# Antibody substitutions against LIM domain only protein 3

The target is LIM domain only protein 3, or a portion of it: VKFGHFSLAGIQMLSVQPDTKPKGCAGCNRKIKDRYLLKALDKYWHEDCLKCACCDCRLGEVGSTLYTKANLILCRRDYLR

The starting antibody Fv, numbered sequentially along each chain: VH: EVQLVQSGAEVKKPGASVKVSCKASGYTFTGSFIHWVRQAPGQGLEWMGRIKPNNGDTNYAQKFQGRVTMTRDTSISTAYMELSRLRSDDTAVYYCARSTLDYWGQGTLVTVSS VL: QSVLTQPPSVSEAPRQRVTISCSGSSSNIGDGGPHWYQQLPGKAPKLLIYYAKRRAAGVSDRFSGSKSGTSASLAISGLQSEDEADYYCAALDFDQRVWVFGGGTKLTVL

Folding the sequences together gives this model.
Amino acid sequence: VKFGHFSLAGIQMLSVQPDTKPKGCAGCNRKIKDRYLLKALDKYWHEDCLKCACCDCRLGEVGSTLYTKANLILCRRDYLR
Amino acid sequence: EVQLVQSGAEVKKPGASVKVSCKASGYTFTGSFIHWVRQAPGQGLEWMGRIKPNNGDTNYAQKFQGRVTMTRDTSISTAYMELSRLRSDDTAVYYCARSTLDYWGQGTLVTVSS
Amino acid sequence: QSVLTQPPSVSEAPRQRVTISCSGSSSNIGDGGPHWYQQLPGKAPKLLIYYAKRRAAGVSDRFSGSKSGTSASLAISGLQSEDEADYYCAALDFDQRVWVFGGGTKLTVL
């Protein structure tokens, strides 16, 4: 399920269950083998792969939300500029 | 482990160019910016610019606009910084750093002397 | 001339606590920075603290950071001789879209 055309979306940090099939990362297209992963935009991400397109900050570390604009994923500061 | 390994020291004459390499490992190279930062002897850190390795997009500090070129080769996970028309005050250690400057290369000394 | 302002040097006795300040503007320190780096002699900078308060992996809890408005501080408790180094603050300036640095602070442990 996708967020519709909202410019704001939530980020969840989830622990990876040891006996489950690894999830694919939407950023790098590789399986996530870390102990934790992020869920956003109905997709799964490495912590290092869910980043602001403008400043490269890790969105799971700077807050619990991200913004979208013109198919870019952005932090609040870059979205509001 | 994330590593950035830079090419070796260089000695150049004024007017020449230098190209420093930065080979990345331990992460997805195209997923993080690469920055170049220099440090003249006994001085502080000076940001030169950055490249987005996924598409080659660059942003240069105004001071270096027209003299610096940042490139990358994604097939070997390597970023490059070329500085042209060197002068003596370009003598510095040149660092690459990734993303929000979280990991740094070991530095490359470039000496510009007659 | 550095964009962020740090004292040129600080000193304190072993086992004591020292703070290093970093002053900037609303577009850099005030907008989510700074990061703090330790640079040992002859070595590359090493990230200690990011986004003002977050400790990088493997960094001792003797290092901590704080921010108020457009000023930030790095605190080092339980000072050891190995802490003698240059310390830099850095931030992304969102108005100029460039990274800016402090001039560095040399820490001496007496």

All structures and binding outcomes here are computed by a model rather than measured.

## Trial 1

What happens when light-chain Asp31→Tyr in CDR-L1 is combined with light-chain Arg54→Asn in CDR-L2?

The pair scores far below the starting design, which is kept. Originally, Asp31 forms a salt bridge and a backbone hydrogen bond with target Arg77, while Arg54 lies against target Glu61 and hydrogen-bonds to its backbone. Each substitution removes a charge that complements its neighbor, but the model cannot place the variant reliably, so its contacts are unknown.

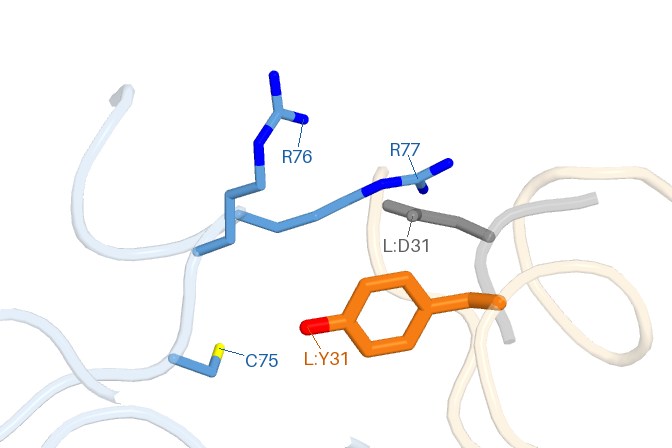
Light-chain Asp31→Tyr near target Cys75, Arg76 and Arg77, with the old side chain gray, the new one orange and target residues blue. These views use one predicted model apiece and draw its polar contacts as dashes; the text follows the consensus of the predictions, so the two can differ.

## Trial 2

How does light-chain Asp31→Tyr fare alone?

It is predicted to bind more tightly and becomes the best design so far. Tyrosine gives up the salt bridge and backbone hydrogen bond but still rests against target Arg77, whose flat guanidinium group can suit an aromatic ring. Light-chain Tyr50 and Tyr51 gain hydrogen bonds to target Arg58, though some contacts with target Asp56, Cys57 and Glu61 disappear. The benefit may come from this rearrangement. The comparison also implicates Arg54→Asn in the previous result.

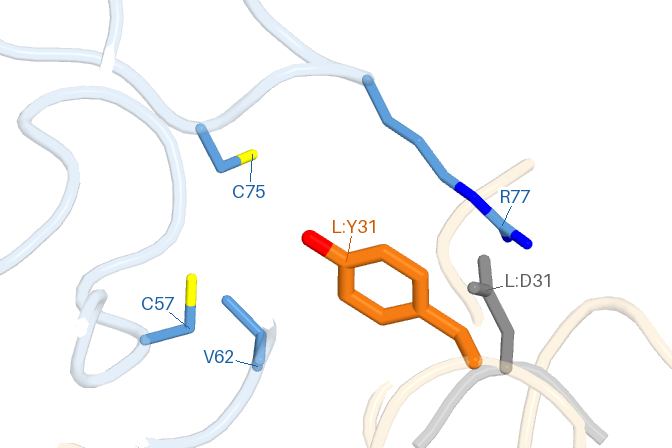
Light-chain Asp31→Tyr near target Cys57, Val62, Cys75 and Arg77, with the old binder laid onto the new pose.

## Trial 3

What is the effect of light-chain Tyr51→Phe in CDR-L2?

The calculation strongly disfavors it, and Tyr51 stays. Tyrosine hydrogen-bonds to the backbone of target Arg58 and nestles against Arg58, Glu61 and Val62. Phenylalanine touches only target Cys57 and Val62. Nearby, light-chain Tyr50 loses its hydrogen bond to target Arg58, and light-chain Arg54 loses its salt bridges to target Glu47 and Glu61. Since only a hydroxyl is removed, that group probably holds this part of the interface in register.

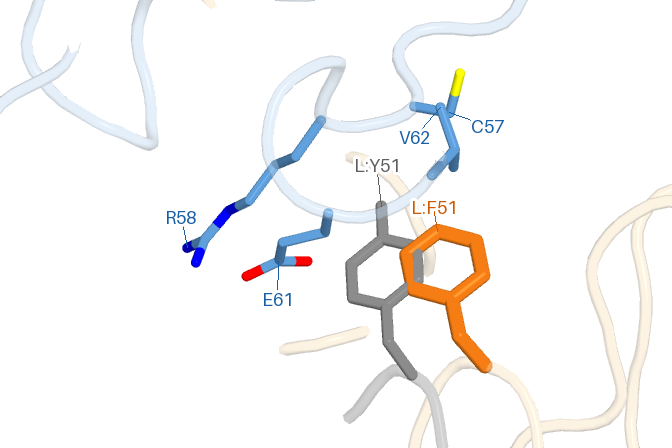
Light-chain Tyr51→Phe beside target Cys57, Arg58, Glu61 and Val62.

## Trial 4

How do heavy-chain Ser32→His, light-chain Arg54→Asn and light-chain Asp95→Ser perform together?

They underperform badly in silico and are dropped. In the best design so far, Ser32 in CDR-H1 hydrogen-bonds to target Lys51, Arg54 pairs with target Glu47 and Glu61, and Asp95 in CDR-L3 only grazes target Arg81. No dependable complex emerges for the variant. Arg54→Asn is again a suspect, although histidine might also be too bulky for serine's place.

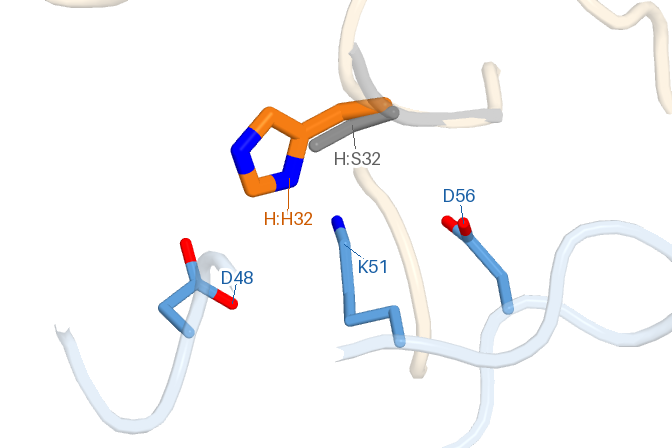
Heavy-chain Ser32→His near target Asp48, Lys51 and Asp56, with the variant laid onto the earlier pose.

## Trial 5

What follows from heavy-chain Ser32→Tyr and Phe33→His, both in CDR-H1?

Predicted binding is much weaker, so neither is kept. Besides Ser32's hydrogen bond to target Lys51, this affects Phe33, which covers the target loop of Cys54, Cys55 and Asp56 and hydrogen-bonds to Asp56 through its own backbone. Tyrosine may crowd the serine site, and polar histidine may suit the cysteines less well. With the variant's placement uncertain, neither explanation can be checked.

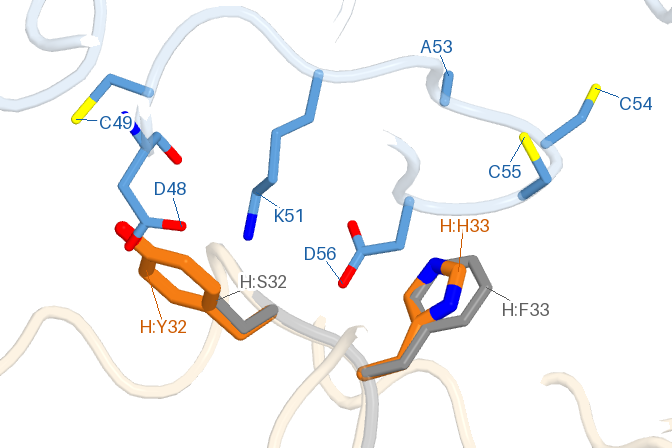
Heavy-chain Ser32→Tyr and Phe33→His near target Lys51, Cys54, Cys55 and Asp56, with the variant laid onto the earlier pose.

## Trial 6

Where does the combination of heavy-chain Asp102→Thr, light-chain Arg54→Leu and light-chain Asp95→Gly land?

It scores far below the best design so far and is discarded. Asp102 in CDR-H3 sits near target Asp48, so threonine could relieve some repulsion, and Asp95 makes little contact. Leucine, however, cannot reproduce Arg54's salt bridges to target Glu47 and Glu61. That loss is a plausible cause, but the model offers no trustworthy arrangement to confirm it.

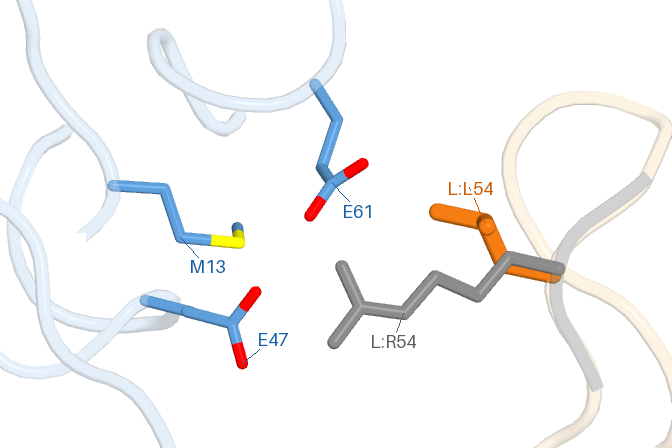
Light-chain Arg54→Leu with target Met13, Glu47 and Glu61.

## Trial 7

What does light-chain Arg97→Leu in CDR-L3 do?

This variant is predicted to bind far more weakly, and Arg97 remains. The arginine forms a salt bridge with helical target Asp78 while lying against the like-charged target Arg81. Leucine would remove both the attraction and the repulsion. The variant has no well-defined binding position, but because the substitution stands alone, it suggests that pairing with Asp78 outweighs any cost of approaching Arg81.

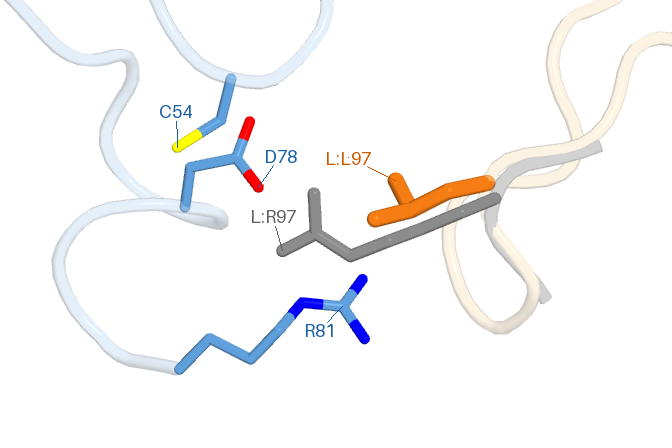
Light-chain Arg97→Leu near target Cys54, Asp78 and Arg81, with the variant laid onto the earlier pose.

## Trial 8

How does the calculation treat heavy-chain Phe33→Tyr with light-chain Tyr31→His and Arg54→Gly?

It disfavors them heavily, and none is carried forward. The set adds a hydroxyl to the ring covering target Cys54 to Asp56, shrinks the ring against target Arg77, and deletes the side chain that pairs with target Glu47 and Glu61. The resulting complex is too uncertain to interpret, so this says little about Phe33→Tyr itself.

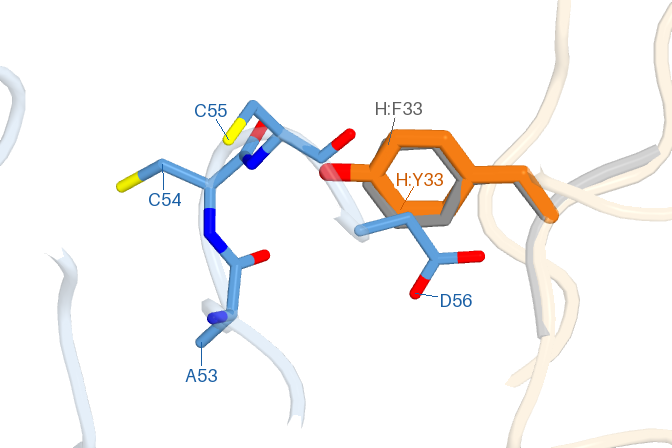
Heavy-chain Phe33→Tyr near target Ala53, Cys54, Cys55 and Asp56, with the variant laid onto the earlier pose.

## Trial 9

What comes of heavy-chain Gly31→Arg together with light-chain Tyr31→Glu and Arg54→Pro?

The variant falls far below the best design so far in silico and is set aside. Gly31 in CDR-H1 hydrogen-bonds to target Lys51 through its backbone, and arginine would bring bulk and positive charge near that lysine. Glutamate could in principle pair with target Arg77, whereas proline forfeits Arg54's salt bridges and constrains the loop. No reliable placement shows which effect dominates.

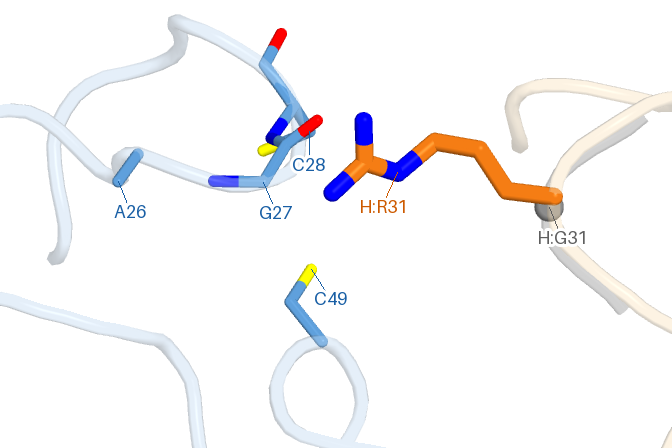
Heavy-chain Gly31→Arg near target Ala26, Gly27, Cys28 and Cys49, with the variant laid onto the earlier pose.

## Trial 10

What is predicted for heavy-chain Ser32→Asp with light-chain Tyr31→Phe?

Binding is predicted to weaken greatly, so both are left behind. Aspartate might seem a natural replacement for serine's hydrogen bond to target Lys51, but target Asp48 and Asp56 are nearby and could repel it. Phenylalanine retains a ring for target Arg77 while losing the hydroxyl. The model does not settle on a complex, and the responsibility cannot be divided.

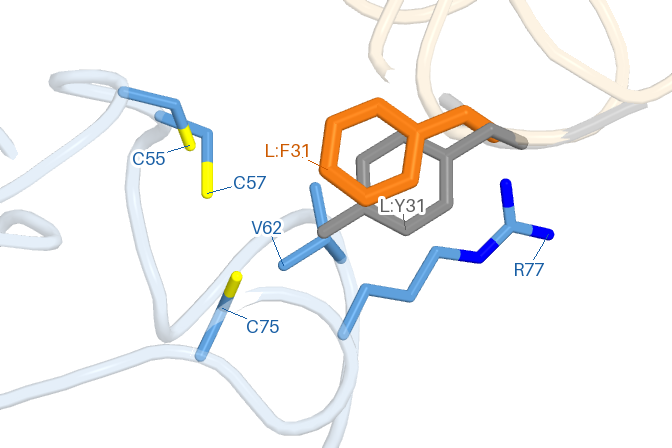
Light-chain Tyr31→Phe near target Cys55, Cys57, Val62, Cys75 and Arg77.

## Trial 11

How do heavy-chain Thr100→Leu in CDR-H3 and light-chain Gly32→Tyr in CDR-L1 compare with the best design so far?

They outperform it in silico, and both are carried forward. Gly32 has no steady target contact, whereas Tyr32 settles against target Cys57, Val62 and Cys75, a largely nonpolar patch suited to a ring. Heavy-chain position 100 stays marginal, brushing target Arg58 instead of Asp56 and Cys57. Light-chain Tyr50 also moves its hydrogen bond from target Arg58 to Glu61. The new Tyr32 packing is the likelier source of the gain, though it is not tested alone.

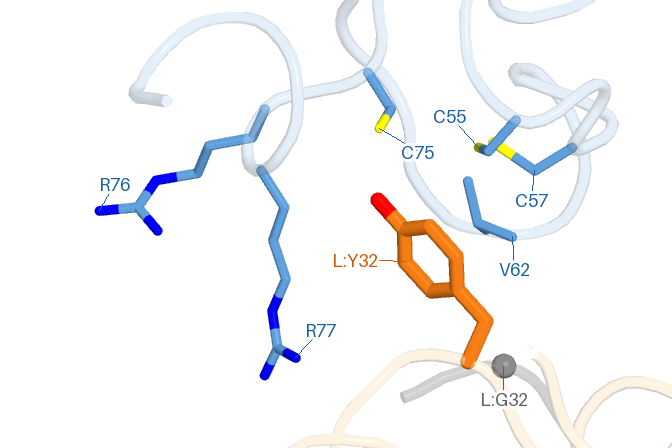
Light-chain Gly32→Tyr among target Cys55, Cys57, Val62, Cys75 and Arg77.

## Trial 12

What happens with light-chain Tyr32→His and the light-chain framework substitution Tyr50→Trp?

The pair is strongly disfavored by the calculation, and both tyrosines stay. His32 still meets target Cys57 and Val62 but no longer reaches Cys75. Trp50 leans on target Arg58, abandoning tyrosine's packing and hydrogen bond with Glu61. Heavy-chain Leu100 gains contact with target Cys57, and light-chain Arg54 a salt bridge with Glu61, yet these evidently do not compensate. Poorer coverage of the nonpolar patch or tryptophan's bulk could be responsible.

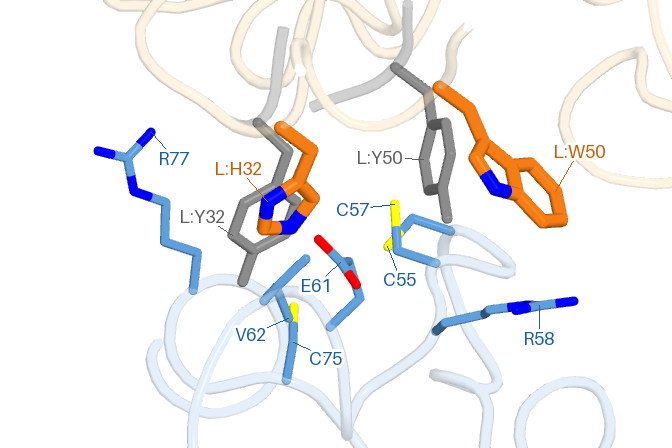
Light-chain Tyr32→His and Tyr50→Trp near target Cys57, Arg58, Glu61, Val62 and Cys75.

## Trial 13

What is the result of heavy-chain Leu100→Thr and light-chain Tyr31→Asp, both reversions, plus light-chain Tyr50→Asp?

This combination is predicted to bind more tightly and becomes the best design so far. Thr100 rests against target Cys57, and Asp31 regains its salt bridge with target Arg77. Asp50 makes no steady target contact, giving up tyrosine's hold on Glu61. Meanwhile, light-chain Tyr51 packs against target Arg58, and light-chain Arg54 trades its backbone hydrogen bond to target Glu61 for a salt bridge, while nearing the like-charged Arg58.

With Tyr32 supplying a ring next door, charge may now be more useful at light-chain position 31, but no substitution here can be credited individually.

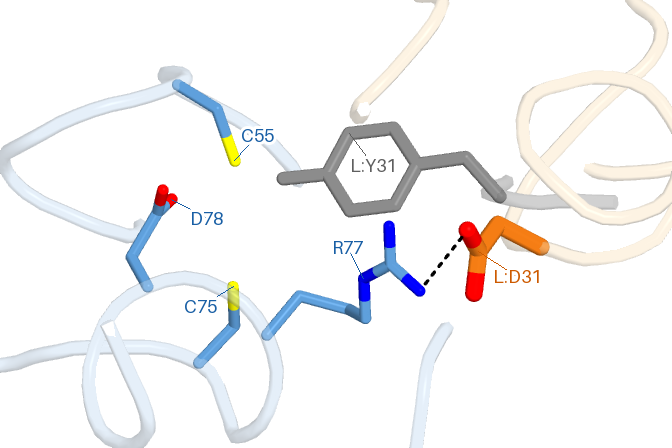
Light-chain Tyr31→Asp near target Cys55, Cys75, Arg77 and Asp78.

## Trial 14

How does heavy-chain Lys52→Arg in CDR-H2 fare alongside light-chain Asp31→Gly?

The variant scores below the best design so far and is not adopted. Arginine preserves lysine's hydrogen bond to the backbone of target Ala53. Glycine loses the salt bridge with target Arg77 and scarcely reaches that residue, while heavy-chain Thr100 shifts from target Cys57 to Asp56. The weakened Arg77 contact is the more apparent explanation, though arginine may contribute.

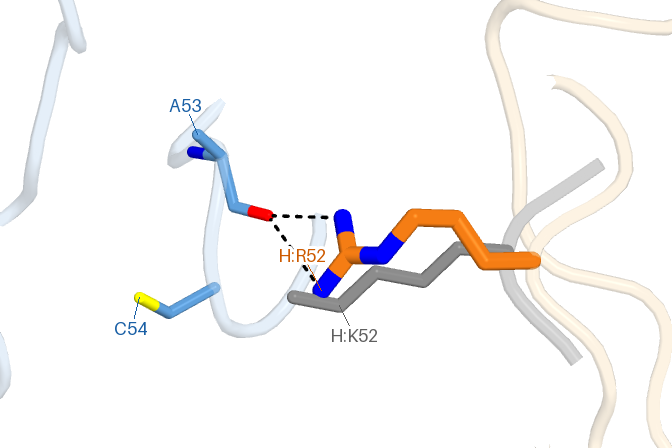
Heavy-chain Lys52→Arg beside target Ala53 and Cys54.

## Trial 15

What do heavy-chain Arg98→Tyr in CDR-H3 and light-chain Arg54→Leu do together?

They underperform by a wide margin in silico, and both arginines are retained. Arg98 forms a salt bridge with target Asp48, and Arg54 with target Glu61. Both also sit near target Arg58, so neutral replacements could ease repulsion. The variant cannot be positioned with confidence, but the result suggests that the charge pairing is worth more than that relief.

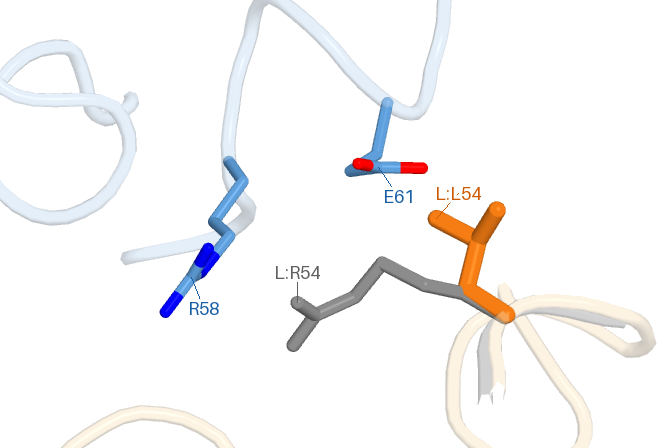
Light-chain Arg54→Leu near target Arg58 and Glu61, with the variant laid onto the earlier pose.

## Trial 16

What is the effect of heavy-chain Arg98→Trp with light-chain Asp31→Gly?

Predicted binding becomes much weaker, and the pair is dropped. Trp98 loses the salt bridge to target Asp48 and merely skims Lys51, while glycine again lets go of the salt bridge to target Arg77. The antibody shifts, and heavy-chain Gly31 loses its backbone hydrogen bond to target Lys51. Asp31→Gly accompanies a smaller decline in trial 14, so replacing Arg98 probably adds substantial harm.

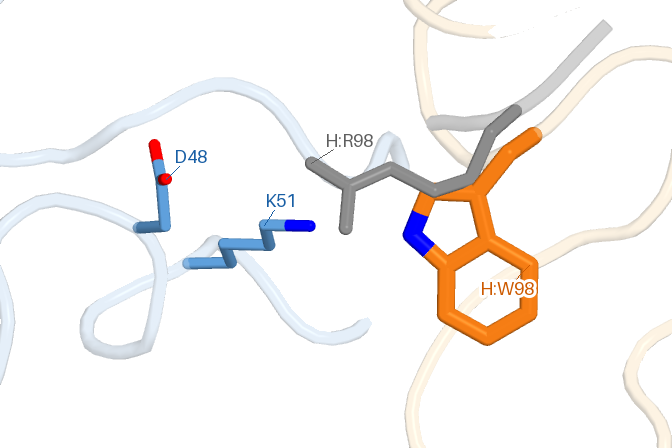
Heavy-chain Arg98→Trp near target Asp48 and Lys51.

## Trial 17

How do heavy-chain Tyr27→Trp, light-chain Tyr32→Gln and light-chain Leu92→Phe perform?

They score far below the best design so far, which stands. Position 27 in CDR-H1 has no steady target contact with either ring, and position 92 in CDR-L3 touches target Cys55 with either side chain. Gln32 keeps target Cys57 and Val62 but loses Tyr32's contacts with Cys75 and Arg77. Heavy-chain Thr100 also leaves target Cys57. As with histidine, incomplete coverage at light-chain position 32 is a plausible but unisolated cause.

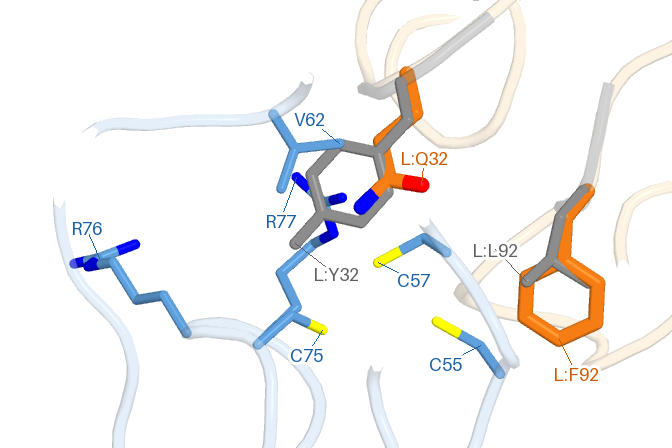
Light-chain Tyr32→Gln and Leu92→Phe near target Cys55, Cys57, Val62, Cys75 and Arg77.

## The resulting design

The overall best design comes from trial 13: VH: EVQLVQSGAEVKKPGASVKVSCKASGYTFTGSFIHWVRQAPGQGLEWMGRIKPNNGDTNYAQKFQGRVTMTRDTSISTAYMELSRLRSDDTAVYYCARSTLDYWGQGTLVTVSS VL: QSVLTQPPSVSEAPRQRVTISCSGSSSNIGDYGPHWYQQLPGKAPKLLIDYAKRRAAGVSDRFSGSKSGTSASLAISGLQSEDEADYYCAALDFDQRVWVFGGGTKLTVL

It differs from the start only by light-chain Gly32→Tyr and Tyr50→Asp. It is predicted to bind far more tightly, and its interface is modelled with confidence.

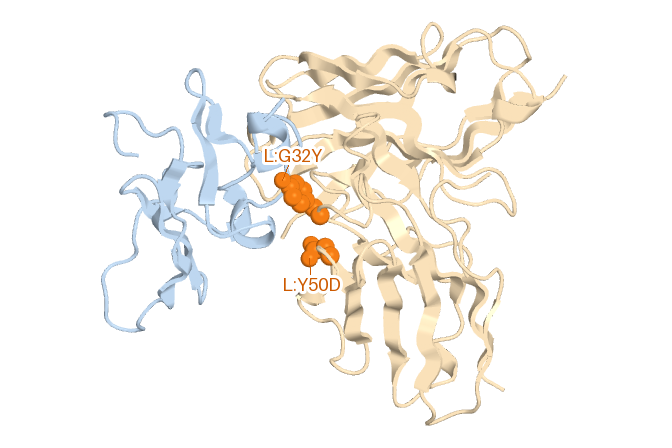
The whole final complex, with the target pale blue, the binder pale orange and side chains that differ from the start as orange spheres.

## What this target wants from a binder

The predictions favor aromatic coverage of the target's cysteine-rich surface. Light-chain Tyr32 spans target Cys57, Val62, Cys75 and Arg77, and light-chain Tyr51 appears to need its hydroxyl for the target Arg58 backbone. Heavy-chain Phe33 and light-chain Leu92 and Phe94 gather around target Cys55.

They also favor arginines facing the target's helical acids: light-chain Arg97 at Asp78, light-chain Arg54 at Glu61 and heavy-chain Arg98 at Asp48. Target Arg77 accommodates aspartate or tyrosine at light-chain position 31, with aspartate in the best design. Small residues, heavy-chain Gly31, Ser32 and Ser99, supply hydrogen bonds to target Lys51. Light-chain position 50 needs no direct contact.

On these predictions, avoid removing Tyr51's hydroxyl or neutralizing those arginines, even where a like charge is near. Be wary of smaller polar residues at light-chain 32, glycine at light-chain 31 and larger residues at heavy-chain 31 and 32. The evidence is firmest for Tyr51 and Arg97, each replaced alone; most other preferences are inferred from combined substitutions.